# Tuning a minibinder against dTTP/UTP pyrophosphatase

The target is dTTP/UTP pyrophosphatase, an enzyme that hydrolyzes the nucleotides dTTP and UTP.

Target sequence: MQQLILASSSPRRQELLRQVGIPFVVAVPEVDEHAVHADSPAELVERLALRKARAVSVRYPGAIVLGADTIVVVDGEVLGKPADRAEAEWMLGRLSGRSHQVLTGVALVRGDEELVAHEETVVRFAPLSREQIQWYVETGEPMDKAGAYGIQGRAAALIASISGDYYNVVGLPLHRTVQMLTQFGYPIFTGGAG

The binder is a helical miniprotein of 90 residues, which starts as: SPWLTPAGYKLREMLAAFRSRRAAGEPVSVEEAIAEAERILAEHPDPDDPGVRFLREMVRQLRAGDITPDEIIDPPGNQSLEDYLASRAR

Co-folded model of the target and the binder:
């Protein structure tokens, strides 16, 4: 069986792949994400996903390597992980009462074969009071997440709606990833054939 | 976009640091803002990097007294910083 390597340290991406029953091995990529230039958020996440997959692929010849990258975009500005509590509060204030985009790039690499795509989901926050923002930041959930929130946790109480793939917001668009794996010939929907 | 480049990443880090200083009651001075922006510019010599051009314009407006560090982290009228600086460019 062809091996799948997840080039990500994200616990959320690992959980998502487990959720659909896809076996994988984790290998953490070492890339300088800050050296990338892109002309659009979609290009940025695709380039970063590919860079991560390529970095790991050299260590696992013959394996399929899955890379991913997720960003939050509001008014054309990328929101990364907050550096501290004050930045988390500022980010949530930027997202309050409005819609923003979550983009995840997904890359598959096997030797010289590469496949890259992205997914975009629109997320809308309810108008947030200072008390609600402080309540959420005190959970600690914002600190390791782009845009200072995670849709799976207590921010569920603050998010009014989404349009698009929920799993994309979590960190890996599962349907698109499965389509890409199928295109690479990875046997996802096997009924026990040996 | 000035946010999607290597200089753009450093710009976002700088703005986060400035916000932290303000939240702690120790807001960044104009001189400190210029010094930090110039440090980033020195590390990113590509003049065609949109983040570099953005930082140069920011420094120019700070030096001219046309904007303040508080306006950089909270632009007036709930607009993006990019739109704010562009509206004031010559």
């Amino acid at each position: 069986m062809q091996q799948l390597i997840l080039a990500s340290s994200s616990p959320r991406r690992q959980e998502l792949l487990r959720q659909v029953g896809i076996p994988f091995v984790v290998a953490v990529p070492e890339v300088d994400e800050h050296a990338v230039h892109a002309d659009s958020p979609a290009e940025l996440v695709e380039r970063l996903a590919l860079r991560k997959a390529r970095a790991v692929s050299v260590r696992y010849p013959g394996a399929i390597v899955l890379g991913a990258d997720t960003i939050v975009v509001v008014d054309g500005e990328v929101l990364g992980k907050p550096a501290d509590r004050a930045e988390a509060e500022w980010m949530l204030g930027r997202l309050s009462g409005r819609s923003h985009q979550v983009l995840t790039g997904v890359a598959l690499v096997r030797g010289d074969e590469e496949l890259v795509a992205h997914e975009e989901t629109v997320v809308r926050f309810a108008p947030l009071s200072r008390e609600q923002i402080q309540w959420y930041v005190e959970t600690g959930e914002p600190m390791d997440k782009a845009g200072a929130y995670g849709i799976q946790g207590r921010a569920a109480a603050l998010i009014a709606s989404i349009s698009g793939d929920y799993y994309n917001v979590v960190g890996l668009p599962l349907h698109r990833t499965v389509q890409m794996l199928t295109q690479f010939g990875y046997p996802i929907f096997t009924g026990g054939a040996g | 976009s000035p946010w999607l480049t290597p200089a753009g990443y450093k710009l976002r880090e700088m703005l986060a640091a400035f916000r932290s200083r303000r939240a702690a009651g120790e807001p960044v001075s104009v001189e400190e803002a210029i010094a930090e922006a110039e440090r980033i510019l020195a590390e990113h010599p590509d003049p065609d990097d949109p983040g570099v051009r953005f930082l140069r314009e920011m420094v120019r407006q700070l030096r001219a007294g046309d904007i303040t560090p508080d306006e950089i982290i909270d632009p007036p009228g709930n607009q993006s910083l990019e739109d704010y600086l562009a509206s004031r460019a010559r």

The site on the target has three parts. One runs from a short helix carrying H34 and A35, through a loop from V36 to S40, into a helix carrying P41. Another is the loop containing D75, E77 and V78. The third is D84 and the helix after it, which presents E87 and W90. All structures and outcomes here come from computational prediction, and none has been measured.

Each mutant is made from the best design so far, called the current lead, and is compared with it. Mutations are always in the binder.

## The binder's N-terminal loop and first helix

With L4->H, predicted binding comes out far weaker than for the starting design. L4 lies in the binder's N-terminal loop, where its backbone hydrogen-bonds to the backbone of target A38 and it rests against target S40 and P41. The mutant cannot be placed reliably on the target, so there are no new contacts to read. A reasonable inference is that the polar imidazole is a poor substitute for a hydrocarbon side chain beside the proline ring. Leucine stays.

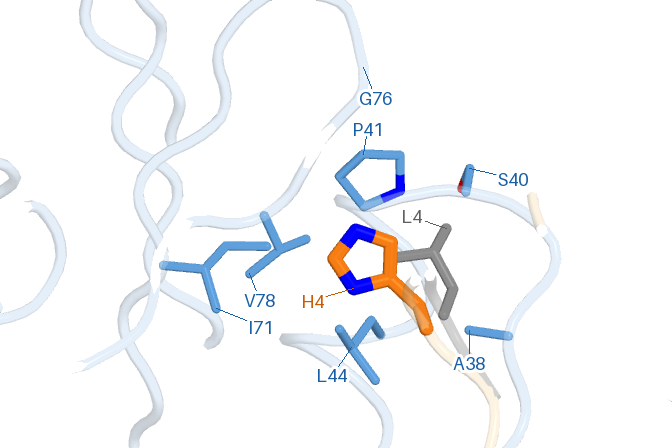
L4->H near target A38, S40, P41 and L44, with the old side chain in gray, the new one in orange and target residues in blue. Dashes in these pictures mark polar contacts in a single prediction; only those that persist from model to model count as bonds in the text.

If Y9->H is made, binding to the target is likely to be comparable. Y9, in the binder's first helix, lies against target H34 and also hydrogen-bonds to it. Histidine keeps the packing and gives up the hydrogen bond. This suggests that the bond adds little and that either flat ring can cover H34. With nothing gained, the current lead keeps its tyrosine.

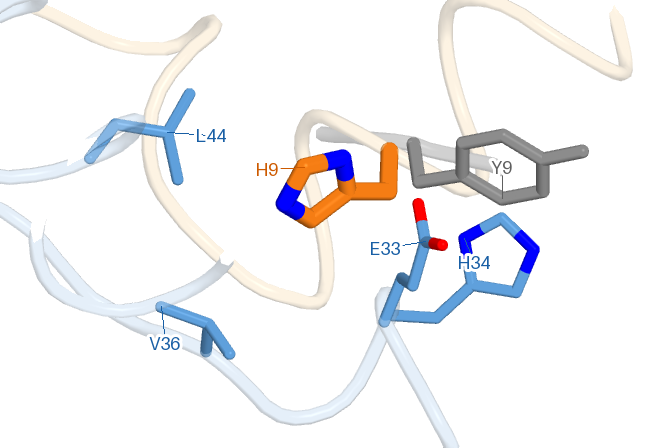
Y9->H beside target E33, H34, V36 and L44.

For the binder carrying P6->N, A16->Y and I73->V, the modelled association is strongly disfavored relative to the current lead. Before the change, P6 at the start of the first helix sits against target A35 and H37, A16 further along meets target E87, and I73 in the fourth helix just grazes target W90. Afterward, no trustworthy bound arrangement emerges. Losing proline's rigidity could be responsible, as could crowding from the large tyrosine, but the three mutations cannot be separated. None is kept.

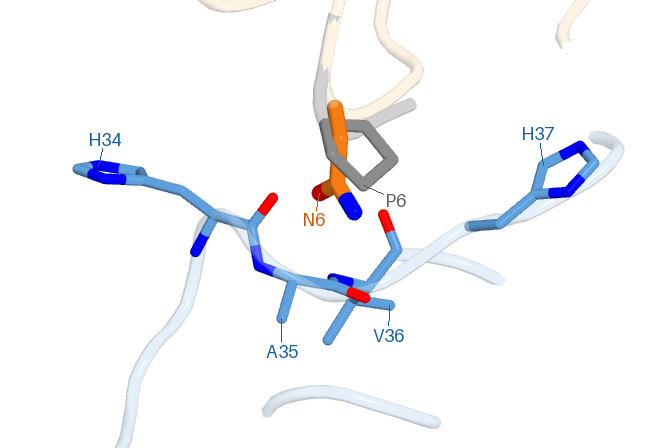
P6->N with target H34, A35, V36 and H37.

## Around target W90 and the H34 to P41 stretch

Next comes D74->M, and relative to the current lead, predicted binding deteriorates sharply. D74 sits in the loop after the binder's fourth helix and only brushes target W90. Methionine might seem a natural partner for an indole ring, yet the mutant has no dependable position on the target. So light a contact does not explain so large a loss. Perhaps the aspartate helps shape its own loop, and it remains in place.

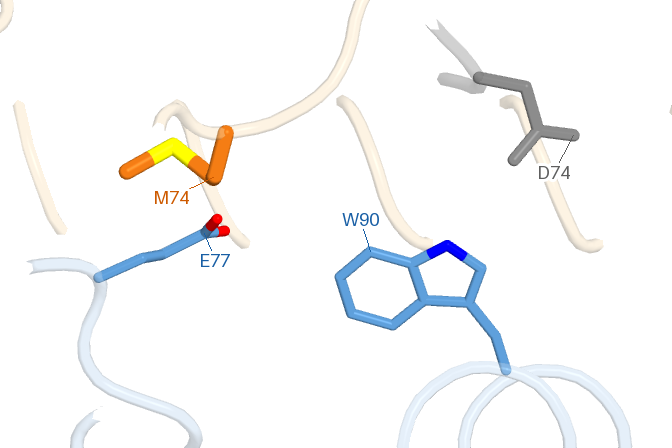
D74->M near target E77 and W90.

The T5->N mutant looks like an improvement in predicted binding. T5, in the N-terminal loop, leans on target H37. Asparagine preserves that contact and adds a hydrogen bond to the backbone of target A38, while the backbone bond between binder L4 and A38 disappears. A side-chain amide can both donate and accept hydrogen bonds, which plausibly suits the exposed backbone of a target loop. This mutant becomes the current lead.

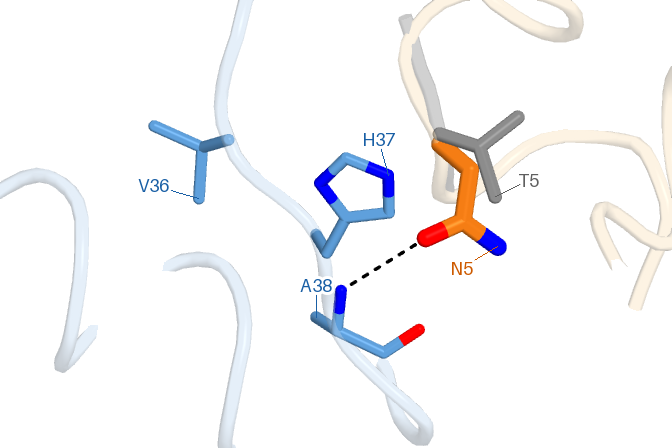
T5->N alongside target V36, H37 and A38.

With E13->N, computed binding comes out weaker than for the current lead. E13, in the first helix, makes glancing contact with target H34, whereas the shorter, neutral asparagine has no consistent partner. Elsewhere, binder N5 loses its hydrogen bond to target A38, L4 regains its backbone bond there, and binder D74 gains a hydrogen bond to target W90. The cost may therefore come from a small shift in how the whole binder sits. E13 is retained.

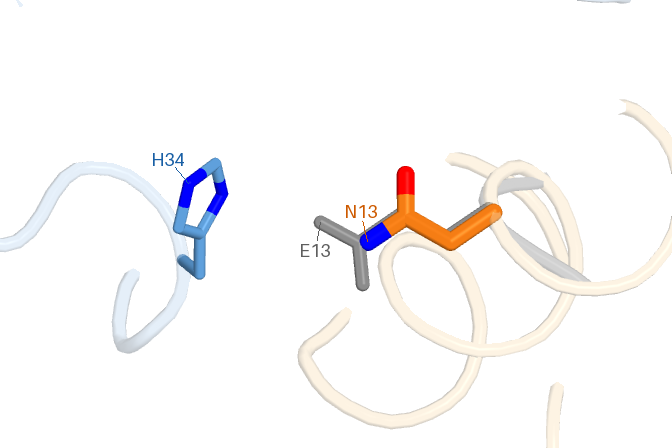
E13->N and target H34.

If L4->F, A16->S and E82->G are made together, binding is likely to be better. Like the leucine, F4 touches target S40 and P41, but it also reaches A38, L44 and V78, and its backbone bond to A38 returns. The larger nonpolar ring thus spans two parts of the site. In the first helix, S16 hydrogen-bonds to target E87, which alanine merely rested against. In the fifth helix, E82 has no lasting target contact, while G82 comes just within reach of target E77 and removes a negative charge near it.

Each change is chemically plausible, and although position 4 shows the broadest change in contacts, the gain belongs to the group. All three pass into the current lead, joining N5.

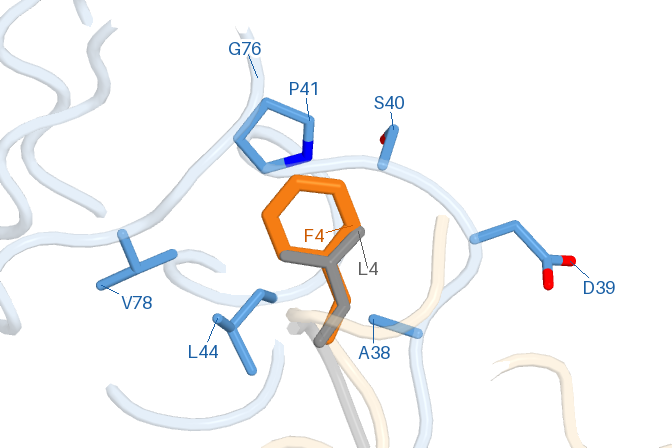
L4->F among target A38, S40, P41, L44 and V78.

For the binder carrying P6->Y, the predicted association is heavily disfavored. In the current lead, P6 nestles against target A35, V36 and H37, but with tyrosine the binder finds no convincing placement. Proline is compact, restricts the backbone and often suits the first turn of a helix. Its fit, its stiffness or both may be needed here, and it stays.

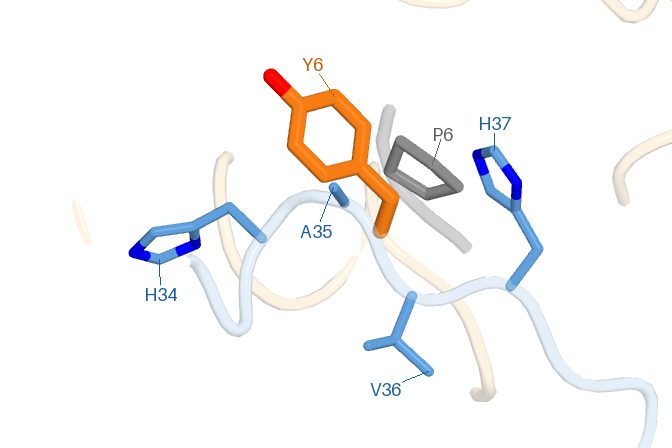
P6->Y facing target H34, A35, V36 and H37.

## The target's acidic loop at D75 and E77

Turning to L81->H, modelled binding deteriorates relative to the current lead. L81, in the binder's fifth helix, uses its backbone to hydrogen-bond to target E77. Histidine keeps this bond and adds both packing and a side-chain hydrogen bond to E77. Binder Y9 also gains a bond to the backbone of target E33, and binder D74 gains one to target W90. These contacts do not explain the decline, though leucine may support the helix better. A richer set of contacts need not mean a better design, and L81 is kept.

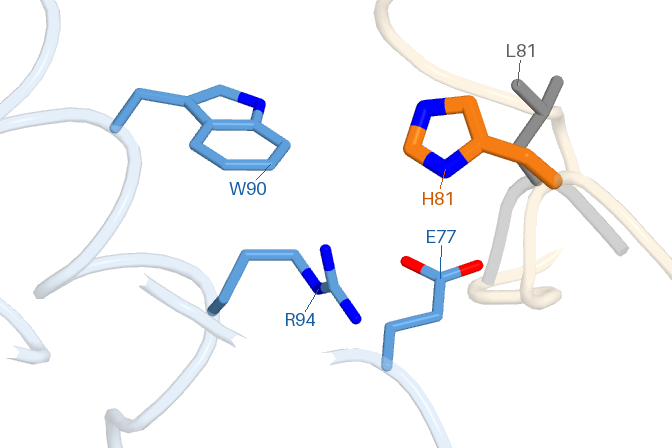
L81->H with target E77, W90 and R94.

The S80->V mutant looks like a large step backward in predicted binding. S80, in the loop just before the fifth helix, lies against target D75 and E77. Valine holds on to D75 alone, and the backbone bond from binder L81 to E77 is lost, although binder D74 again bonds to target W90. Serine often caps the start of a helix, so a branched side chain with no hydroxyl may disturb how this segment meets the acidic loop. The serine stays.

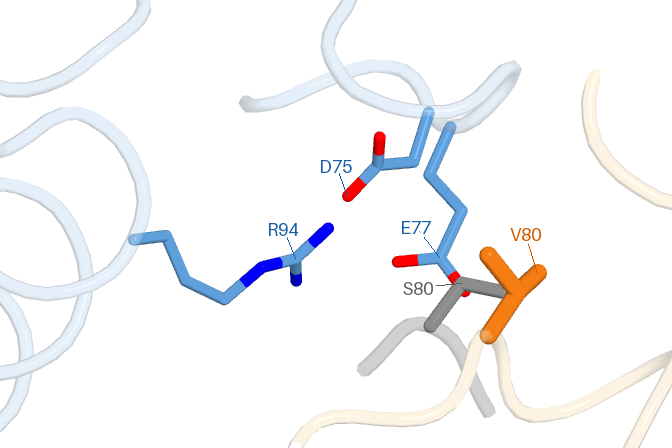
S80->V near target D75, E77 and R94.

## The binder's third helix and contacts across the site

With Q61->M, predicted binding comes out stronger than for the current lead. Position 61 is in the binder's third helix, and neither residue makes sustained contact with the target. The differences appear in the loop after the fourth helix, where binder D74 hydrogen-bonds to target W90 and binder N78 now lies against target R94. Methionine may alter the binder's internal packing and so adjust this loop. The D74 bond is unlikely to be the whole explanation, since it also appears in mutants that fare worse. M61 joins the current lead.

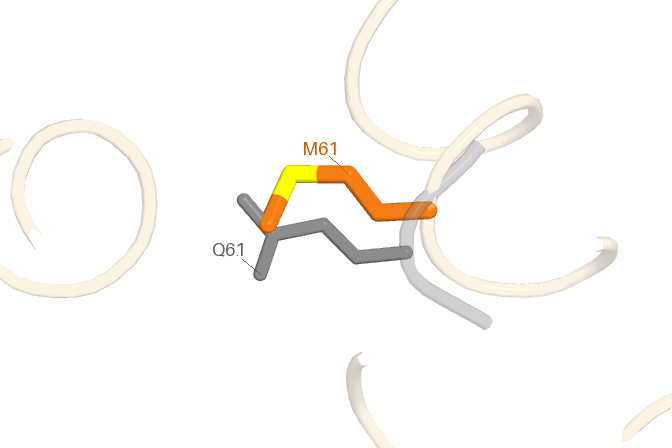
Q61->M, with no target residue close enough to be drawn.

If F4->L, S16->A and S80->V are made, binding is likely to be much poorer. L4 retreats to target S40 and P41, losing the backbone bond and the packing on A38, L44 and V78. A16 touches target E87 without a hydrogen bond. V80 meets target D75 and E77, where the current lead's serine meets only E77, and binder N78 comes away from target R94. Because S80->V is already very damaging alone, this result cannot tell us what the two reversions cost. The current lead is unchanged.

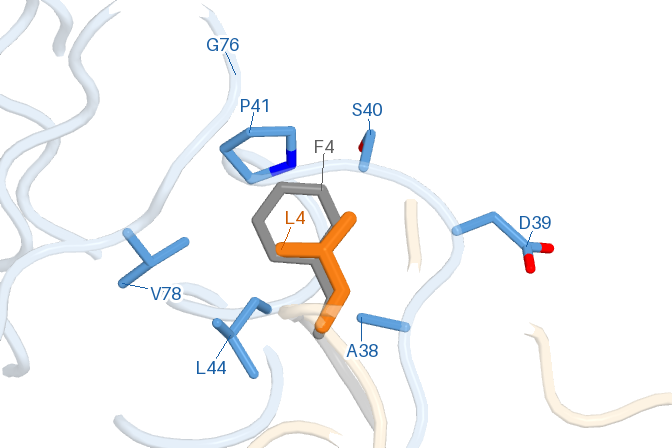
F4->L among target A38, S40, P41, L44 and V78.

## The binder loop facing target W90, R94 and R98

For the binder carrying N78->S, the computed association is disfavored relative to the current lead. N78 rests on target R94, and its backbone hydrogen-bonds to target R98 in a nearby strand. Serine loses both interactions and only skims target D75 and R98. It is probably too short to reach R94, and the lost backbone bond suggests that the loop moves as well. N78 remains.

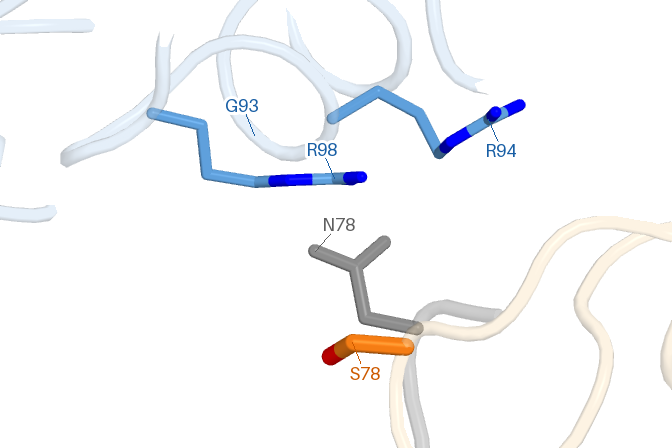
N78->S beside target G93, R94 and R98.

In the case of D74->E, predicted binding deteriorates severely. In the current lead, D74 both packs against target W90 and hydrogen-bonds to it. Glutamate has the same charge and just one more methylene group, yet the complex can no longer be modelled with confidence. Since methionine also fares badly, the likely requirement is aspartate's short reach and geometry, which charge alone does not replace. The aspartate is kept.

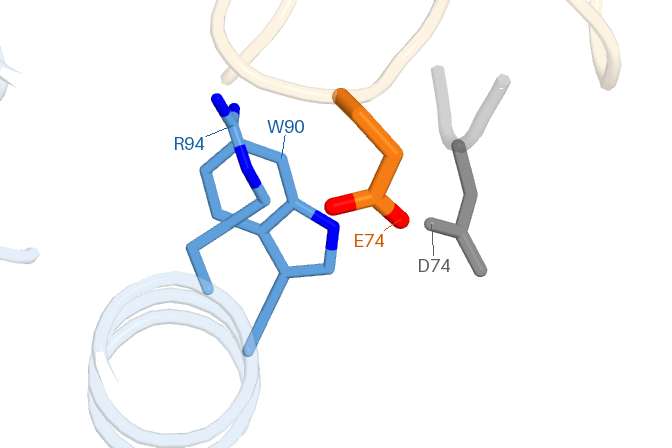
D74->E next to target W90 and R94.

## Target H37, E77 and their neighbors

The P6->D mutant looks like a major setback for predicted binding. P6 now fits along target H34, A35, V36 and H37, while the aspartate mutant has no reliable bound position. A small charged residue thus does as badly as a bulky aromatic one, and the earlier triple mutant containing asparagine is consistent with both. Size alone cannot account for this, which points to proline's nonpolar ring or its backbone constraint. P6 stays.

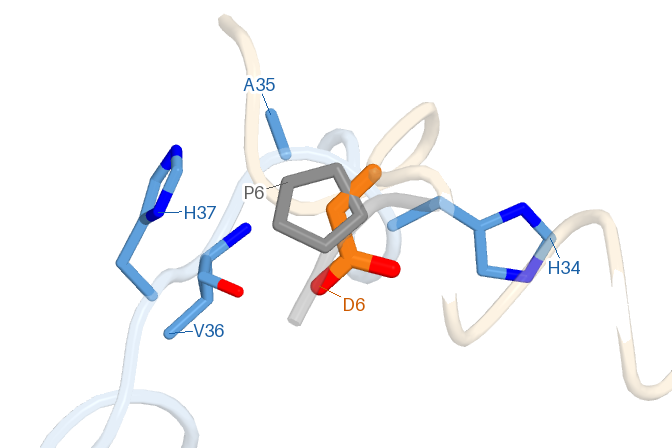
P6->D facing target H34, A35, V36 and H37.

With G82->K, modelled binding comes out about equal to that of the current lead. The backbone of G82 hydrogen-bonds to target E77, whereas lysine makes no persistent target contact, despite its complementary charge. Apparently that bond is dispensable, or its loss is offset by lysine's greater preference for helices. Glycine is retained.

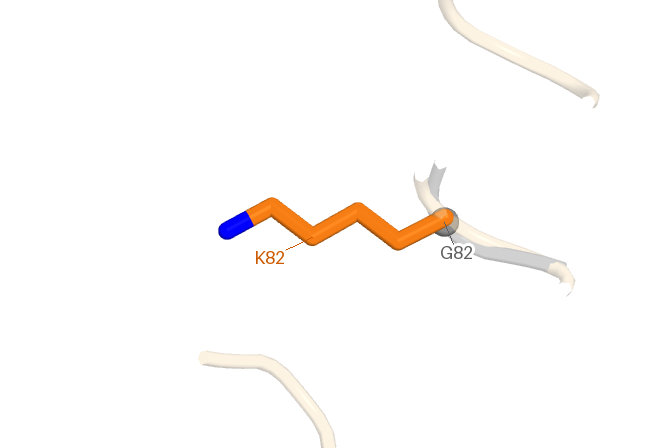
G82->K, with no target residue near enough to be shown.

If W3->F is made, binding is likely to be far poorer. Both rings, in the binder's N-terminal loop, lie against target E77. However, binder F4 loses contact with target L44 and binder P6 with target H37, and a new hydrogen bond from binder S1 to the backbone of target G76 evidently does not compensate. The larger indole may hold the loop so that its neighbors seat properly. Tryptophan stays.

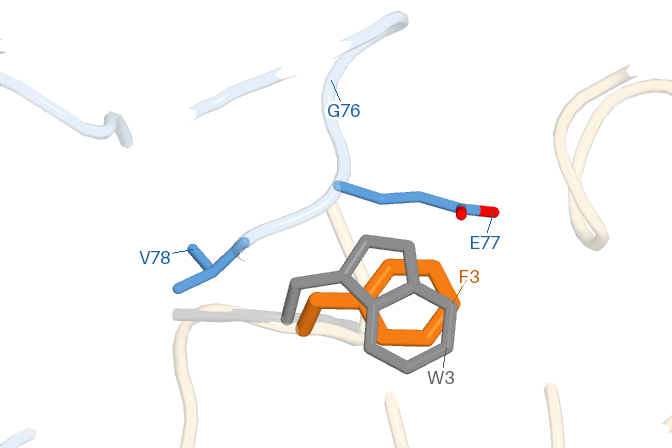
W3->F with target G76, E77 and V78.

## What the site wants from a binder

The best design overall is the one produced by Q61->M. It carries L4->F, T5->N, A16->S, Q61->M and E82->G, its interface is confidently modelled, and its predicted binding is far better than that of the starting design.

Final sequence: SPWFNPAGYKLREMLSAFRSRRAAGEPVSVEEAIAEAERILAEHPDPDDPGVRFLREMVRMLRAGDITPDEIIDPPGNQSLGDYLASRAR

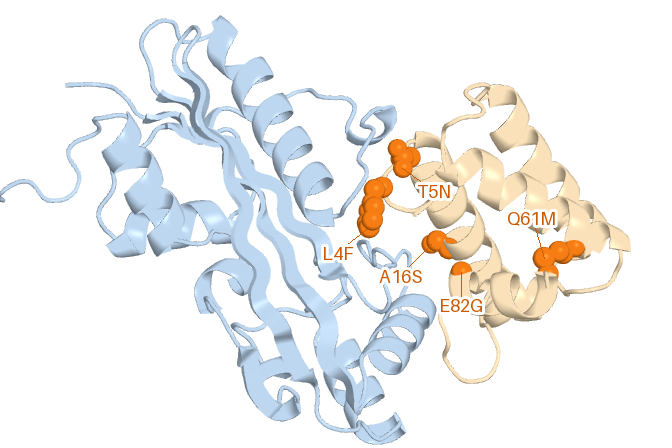
The whole final complex, with the target in pale blue, the binder in pale orange and the side chains that differ from the start as orange spheres.

The predictions favor a binder whose N-terminal segment closely follows the target's H34 to L44 stretch and the neighboring acidic loop. That means tryptophan at position 3 against target E77, asparagine at 5 bonding to the backbone of target A38, and proline at 6 along target H34 to H37. Position 4 appears to need a nonpolar side chain, with phenylalanine reaching target L44 and V78, although its benefit is seen only together with S16 and G82.

Along the binder's first helix, the favored design meets the target's acidic residues with polar partners: S16 hydrogen-bonds to E87, R19 forms a salt bridge with E87, and S20 hydrogen-bonds to D84. Binder R19 and S20 are never varied, so their importance is untested. In the binder's later loop, the predictions favor short polar side chains, with D74 at target W90, N78 at target R94 and R98, and S80 at target E77. They also prefer binder E13, M61 and L81, for reasons that may be indirect.

Histidine at binder position 9 and lysine at 82 are tolerated without predicted gain. The changes the predictions most discourage are a smaller ring at 3, histidine at 4, replacing the proline at 6, a longer side chain at 74 and valine at 80.